# Nanobody variants against a TFIIEalpha/SarR/Rpc3 HTH domain-containing protein

Target, a TFIIEalpha/SarR/Rpc3 HTH domain-containing protein: MNTYNEKEIIHYPNLRTMLMVEKILRDADKMIDREELKRRLPTKVMHQTLNLILKYLEEKGMIIDSHKGILWIYNPSPKLKKAIENAREI

Starting nanobody, numbered sequentially along the chain: QVQLVESGGGLVQAGDSLRLSCAASGRTDSLWYMGWFRQAPGKERERVASIELDDGSTDYADSVKGRFTISRDNAKRTLYLQMNTLKPEDTAVYYCAAVDDSQRPYWGQGTQVTVSS

Predicted complex (target, then binder):
């Protein structure tokens, strides 16, 4: 449903939903489509909200959103990757 | 395996044009996606433009639409980015990326573009 033609009334994705979408795509070993992504999400996500999240991830060069599907392509630097791993182990 | 090498970066003034090249070598016949990405100092990487090689479909970041054009010369295995009407905001390291049919991404080392006002 549009938001009464008000361009700012679109519901922003909450942080939890954005992180879940990112995690699903990052942890997928292969390309997946939107239907598979929706199925892997623990909650129902509105089409408009999912499109905003995917647009954001694509603009940040983290994913490819193509007719073949959605593919995670981000590979942080080795130093950043190591720092993230160390922070999570505590 | 695929190797990507960017070239054509440099220091230019606002309003100038610049053409970046990305030479692909190795098993390039399996590639289905290529694209340009950029990262300014202290900022996250962002997609600039992309092309799907099977049907030639292109897509652009809103900030570059109408100013940048992505193209490919299959005979030379080269991806291009024509950058017109450059702005200081376009200053970044520009990276070439590609994806093969096993869905493996490849990244170049990048080329610096600096746009002075």
């Amino acid at each position: 449903m549009n938001t009464y033609n008000e361009k700012e009334i679109i519901h922003y994705p909450n942080l939890r939903t954005m992180l879940m979408v990112e995690k699903i795509l990052r942890d997928a070993d292969k390309m997946i489509d939107r239907e598979e992504l929706k199925r892997r999400l623990p909650t129902k996500v509105m089409h408009q909200t999912l499109n905003l999240i995917l647009k954001y991830l694509e603009e940040k060069g983290m994913i490819i959103d193509s007719h073949k599907g959605i593919l995670w392509i981000y590979n942080p630097s080795p130093k950043l990757k190591k720092a993230i791993e160390n922070a999570r182990e505590i | 395996q695929v190797q990507l090498v960017e070239s054509g970066g440099g220091l230019v003034q606002a309003g100038d044009s610049l053409r970046l090249s990305c030479a692909a070598s190795g098993r390039t016949d399996s590639l289905w996606y290529m694209g340009w990405f950029r990262q300014a100092p202290g900022k996250e990487r962002e997609r600039v433009a992309s092309i799907e090689l099977d049907d030639g479909s292109t897509d652009y970041a809103d900030s570059v639409k109408g100013r940048f054009t992505i193209s490919r010369d299959n005979a030379k295995r080269t991806l291009y980015l024509q950058m017109n009407t450059l702005k200081p905001e376009d200053t970044a390291v520009y990276y070439c990326a590609a994806v093969d049919d096993s869905q493996r991404p490849y990244w170049g080392q990048g080329t610096q573009v600096t746009v002075s006002s």

All structures and binding outcomes here are computed, and none has been checked by experiment.

## 1. W32->K

W32, in the binder's CDR1, rests against target M31, S66 and K68. Changing it to lysine gives a large predicted loss. The variant cannot be placed reliably on the target. Lysine probably lacks the broad surface needed to cover this patch, and its positive charge may be unwelcome near target K68.

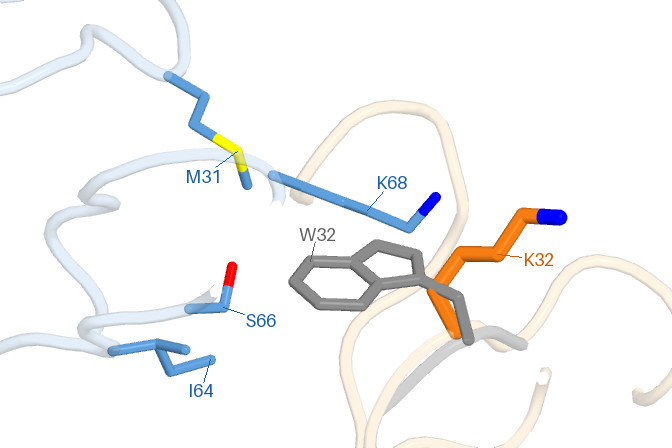
W32->K overlaid on the parent structure near target M31, I64, S66 and K68, with the old side chain gray, the new one orange and target residues blue. In every panel, a dashed line is a polar contact in that particular model; some don't hold up in repeat predictions, and the text doesn't count them.

## 2. Y33->I

The neighboring CDR1 residue, Y33, lies against I64 on a target strand. With isoleucine in its place, the nanobody is predicted to bind far more weakly. No dependable binding mode emerges, which suggests that hydrophobicity alone is insufficient here.

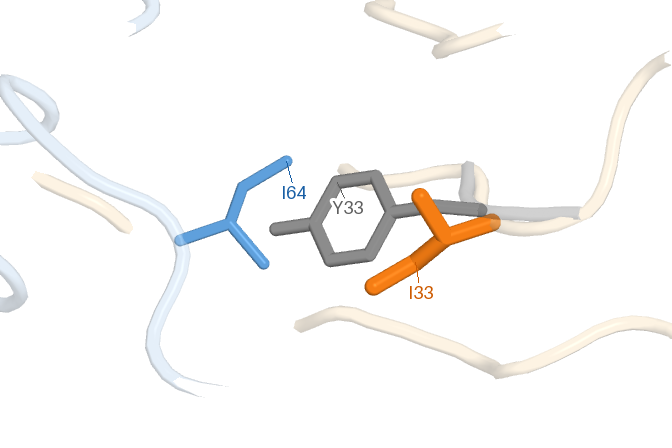
Y33->I overlaid on the parent structure, with target I64.

## 3. Y33->T

Threonine, small and polar, replaces the binder tyrosine that touches target I64. The modelled interface deteriorates sharply. The complex is too uncertain to interpret, but a short branched side chain likely cannot fill the space the ring leaves.

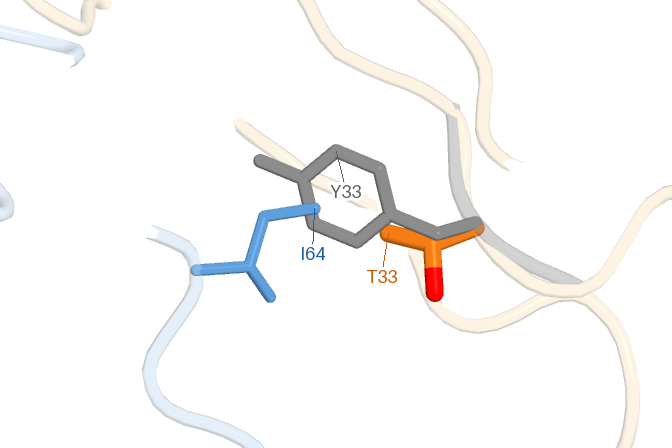
Target I64 and Y33->T, superimposed on the parent structure.

## 4. Y33->F

This mutation removes only the hydroxyl from the binder ring that contacts target I64. It is predicted to be harmless, though no better, and the parent sequence stays. F33 keeps the I64 contact, so the ring appears to matter and the hydroxyl to be dispensable.

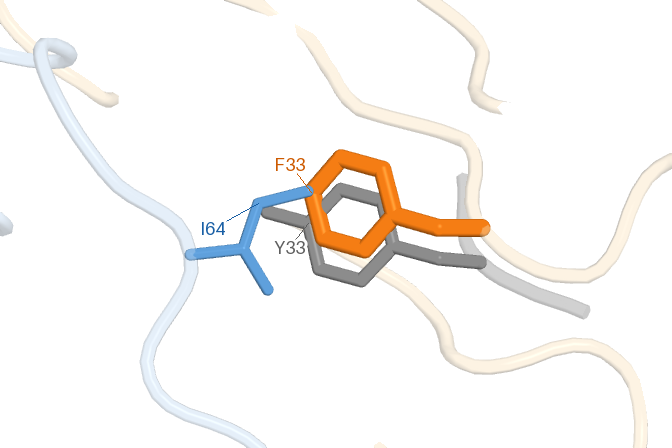
Y33->F beside target I64.

## 5. Y33->M

Methionine puts a long, flexible, nonpolar chain where binder Y33 meets target I64. The result is another large predicted loss. With no trustworthy arrangement of the complex, the likeliest reading is that a flexible chain cannot stand in for a flat, rigid ring.

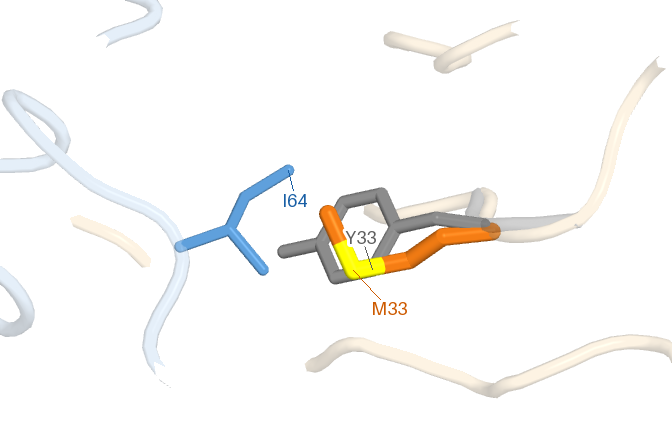
Y33->M laid over the parent structure next to target I64.

## 6. P105->G

In the binder's CDR3, P105 sits against target I73. Glycine here is predicted to be very harmful. The nanobody no longer settles into a clear position. Having no side chain, glycine offers I73 little surface and may also loosen the loop.

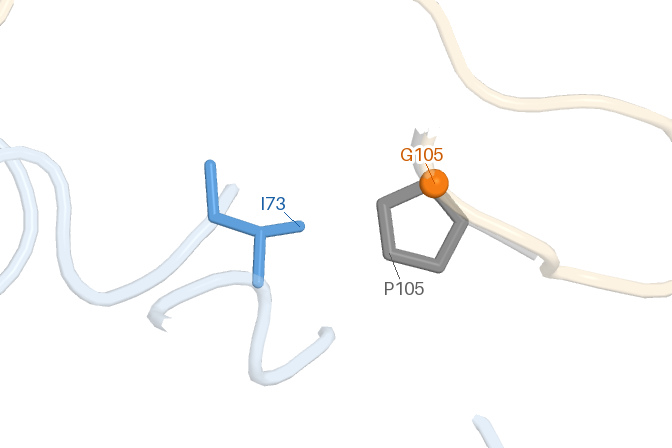
P105->G overlaid on the parent structure, with target I73.

## 7. E52->N

Binder E52, in CDR2, hydrogen-bonds to H67 in a target loop. Swapping it for asparagine leaves predicted binding about level, so the parent sequence is unchanged. N52 only grazes H67, while binder R45 picks up a contact with target Y74. Either the hydrogen bond contributes little or the new contact offsets it.

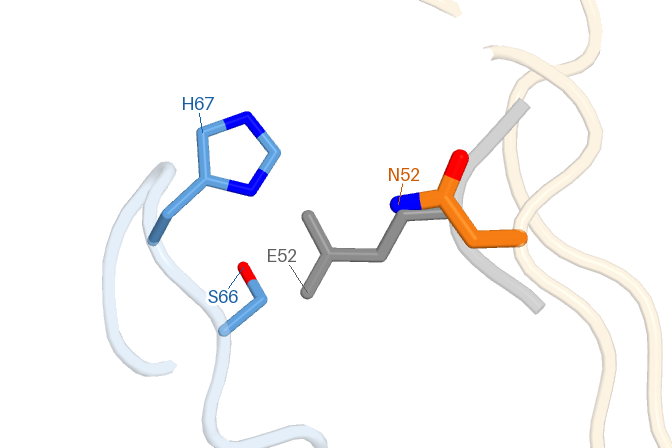
E52->N near target S66 and H67.

## 8. E52->F

Phenylalanine replaces the same binder glutamate, the hydrogen-bond partner of target H67. The modelled interface improves, and this variant becomes the parent sequence. F52 gives up the bond and lies against target I64 and S66. Covering more of this strand with a nonpolar ring is probably worth more than the polar contact.

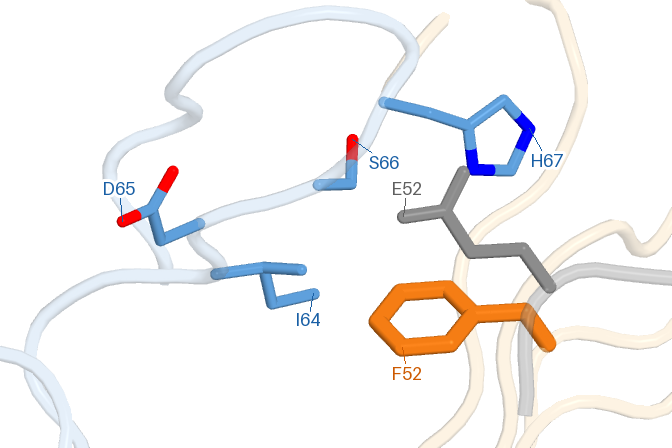
E52->F with target I64, D65, S66 and H67.

## 9. Q103->Y

Q103, in the binder's CDR3, touches target M31 and L71 in the current parent sequence. Tyrosine makes no appreciable predicted difference and is not kept. Y103 meets the same residues, while binder W32 loses contact with target S66. The added bulk seems to bring no net benefit.

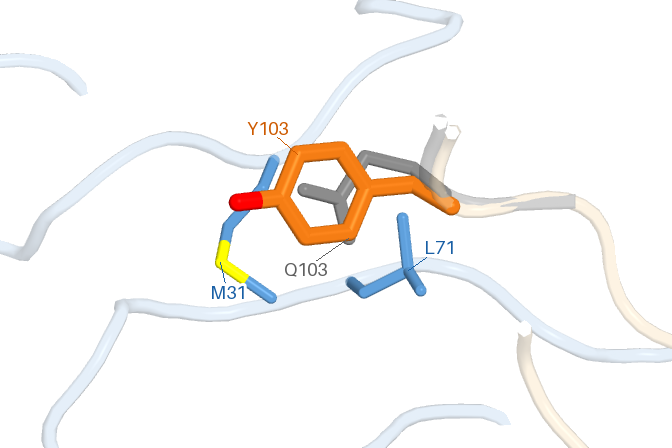
Q103->Y beside target M31 and L71.

## 10. D54->H

Binder D54, in CDR2, formed a salt bridge with target K68 at the start and now hydrogen-bonds to H67. The histidine variant is predicted to bind more weakly. H54 leans on H67 without the hydrogen bond. A small acidic group probably suits this loop better, given the positive K68 nearby.

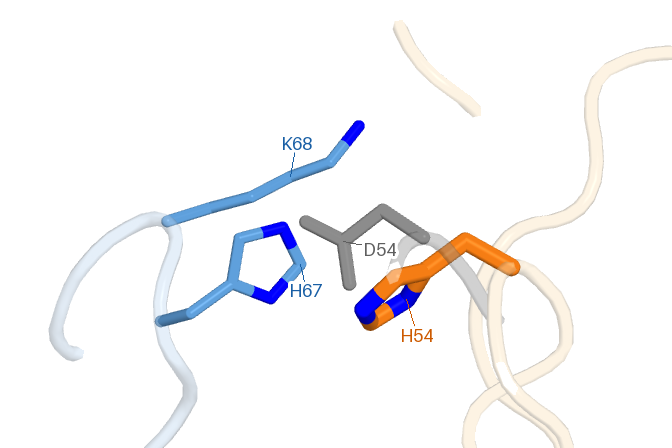
D54->H near target H67 and K68.

## 11. Q103->L

Leucine takes the place of the binder glutamine lying against target M31 and L71. A predicted loss follows. L103 keeps those contacts and adds K30, but binder W32 loses target K68, and binder R45 loses its hydrogen bond to the backbone of target N75. The local gain may come at the cost of a poorer fit elsewhere.

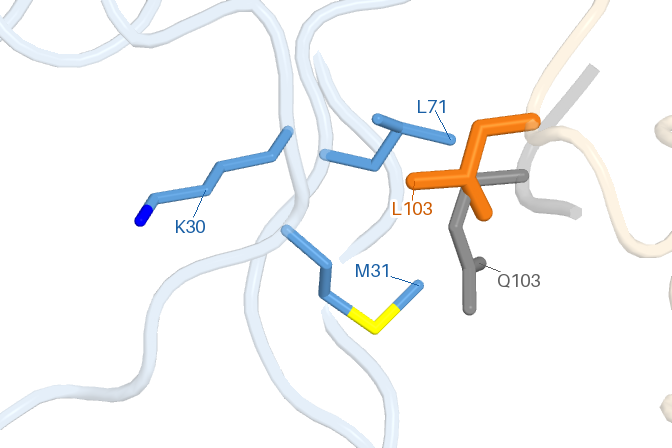
Q103->L among target K30, M31 and L71.

## 12. D59->K

Binder D59, in CDR2, sits close to the likewise negative E58 on a target helix. Reversing its charge with lysine is predicted to be helpful, and the mutation joins F52 in the parent sequence. K59 forms a salt bridge with E58 and hydrogen-bonds to the backbone of target D65. Turning repulsion into attraction is the likely cause.

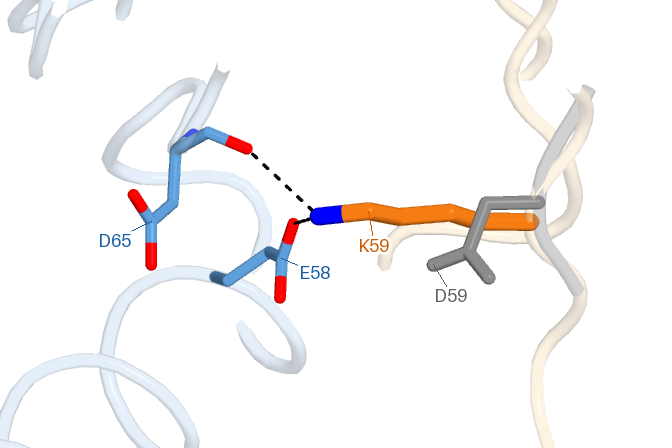
D59->K with target E58 and D65.

## 13. Y33->A

Alanine trims binder Y33, still resting on target I64, down to a methyl group. The modelled interface deteriorates severely. A33 hardly reaches I64. Even with F52 also on that residue, position 33 appears to need its own aromatic ring.

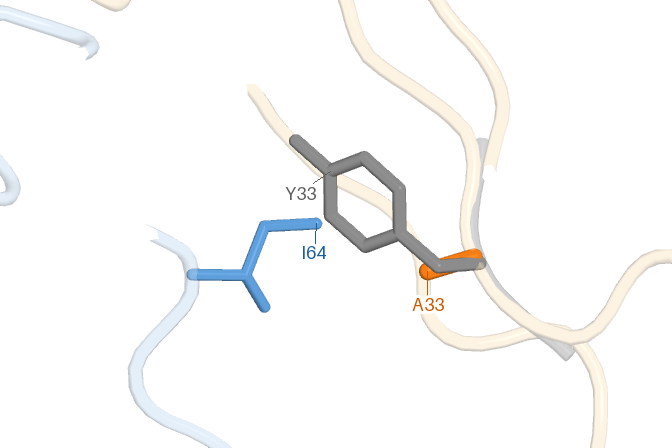
Y33->A next to target I64.

## 14. K59->G

Glycine removes the binder side chain that links to target E58 and the D65 backbone. This variant is predicted to bind more weakly. G59 makes no consistent contact with the target. Since glycine also avoids the original repulsion, lysine's own interactions seem to contribute, although added backbone flexibility could play a part.

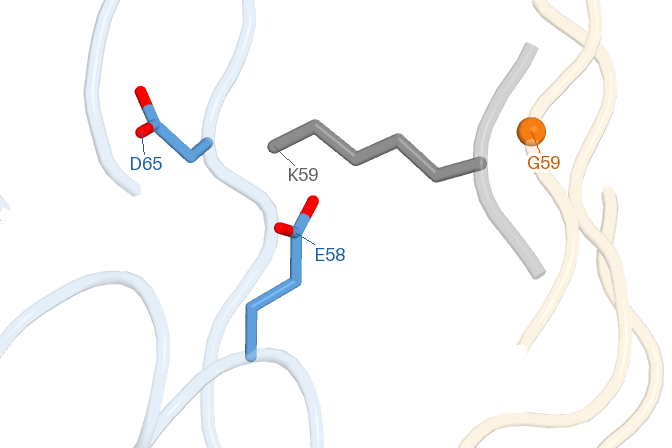
K59->G near target E58 and D65.

## 15. D54->W

Tryptophan replaces the binder aspartate that hydrogen-bonds to target H67. The outcome is a predicted loss. W54 spreads over target S66, H67 and K68, while binder W32 leaves S66 and K68 and meets L71. As with histidine, the hydrogen bond and negative charge are gone, and this larger ring may also crowd W32 out of place.

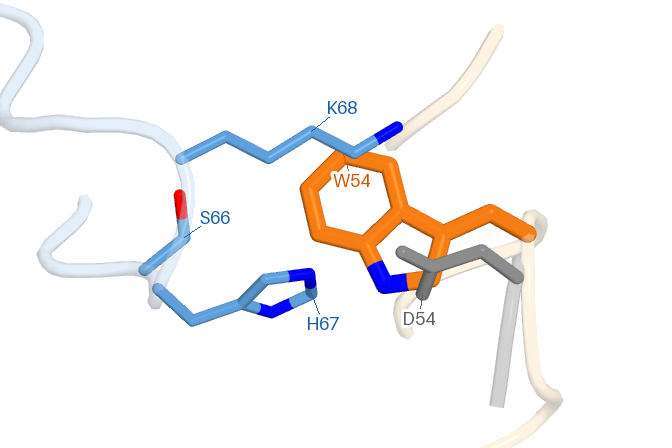
D54->W alongside target S66, H67 and K68.

## 16. P105->R

By now, binder P105 only brushes target I73. With arginine here, the nanobody is predicted to bind more tightly, and the mutation is kept. R105 forms a salt bridge with target D29, lies along L71 and I73, and hydrogen-bonds to the W72 backbone. Its long stem and charged tip likely suit this mix of nonpolar and acidic surface. Proline's rigidity thus seems dispensable if the replacement supplies contacts, which glycine cannot.

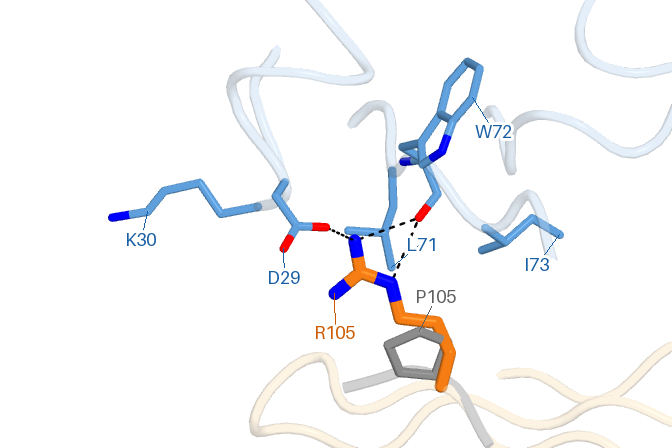
P105->R with target D29, K30, L71, W72 and I73.

## Final design

The best design carries E52->F, D59->K and P105->R. Its modelled interface is confidently placed and far better than the starting one.

Final sequence: QVQLVESGGGLVQAGDSLRLSCAASGRTDSLWYMGWFRQAPGKERERVASIFLDDGSTKYADSVKGRFTISRDNAKRTLYLQMNTLKPEDTAVYYCAAVDDSQRRYWGQGTQVTVSS

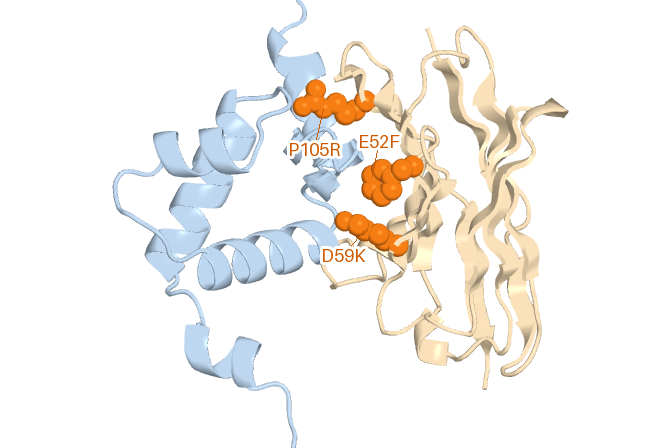
The whole final complex, with the target pale blue, the binder pale orange and the side chains that differ from the start as orange spheres.

## What this target wants from a binder

The predictions favor aromatic cover over the target strand carrying I64 and S66. Binder position 33 needs a ring, either tyrosine or phenylalanine, and phenylalanine beats the polar residues tried at 52. W32 extends this cover to target M31 and K68, though its only tested alternative is lysine.

They also favor positive side chains facing the target's acidic residues: lysine at binder position 59 for E58, and arginine at 105 for D29 and the nearby L71 and I73. Aspartate remains preferred at 54, beside target H67 and K68, and glutamine or tyrosine serves at 103. Binder F37, V99 and W107 add contacts around target L71 and I73, and binder R47 bonds backbone to backbone with target E59, but these positions are untested.

The modelled results argue against lysine at binder position 32, non-aromatic residues at 33, histidine or tryptophan at 54, aspartate at 59, glycine at 59 or 105, and leucine at 103. A side chain that touches more of the target can still be a predicted loss when existing contacts disappear with it.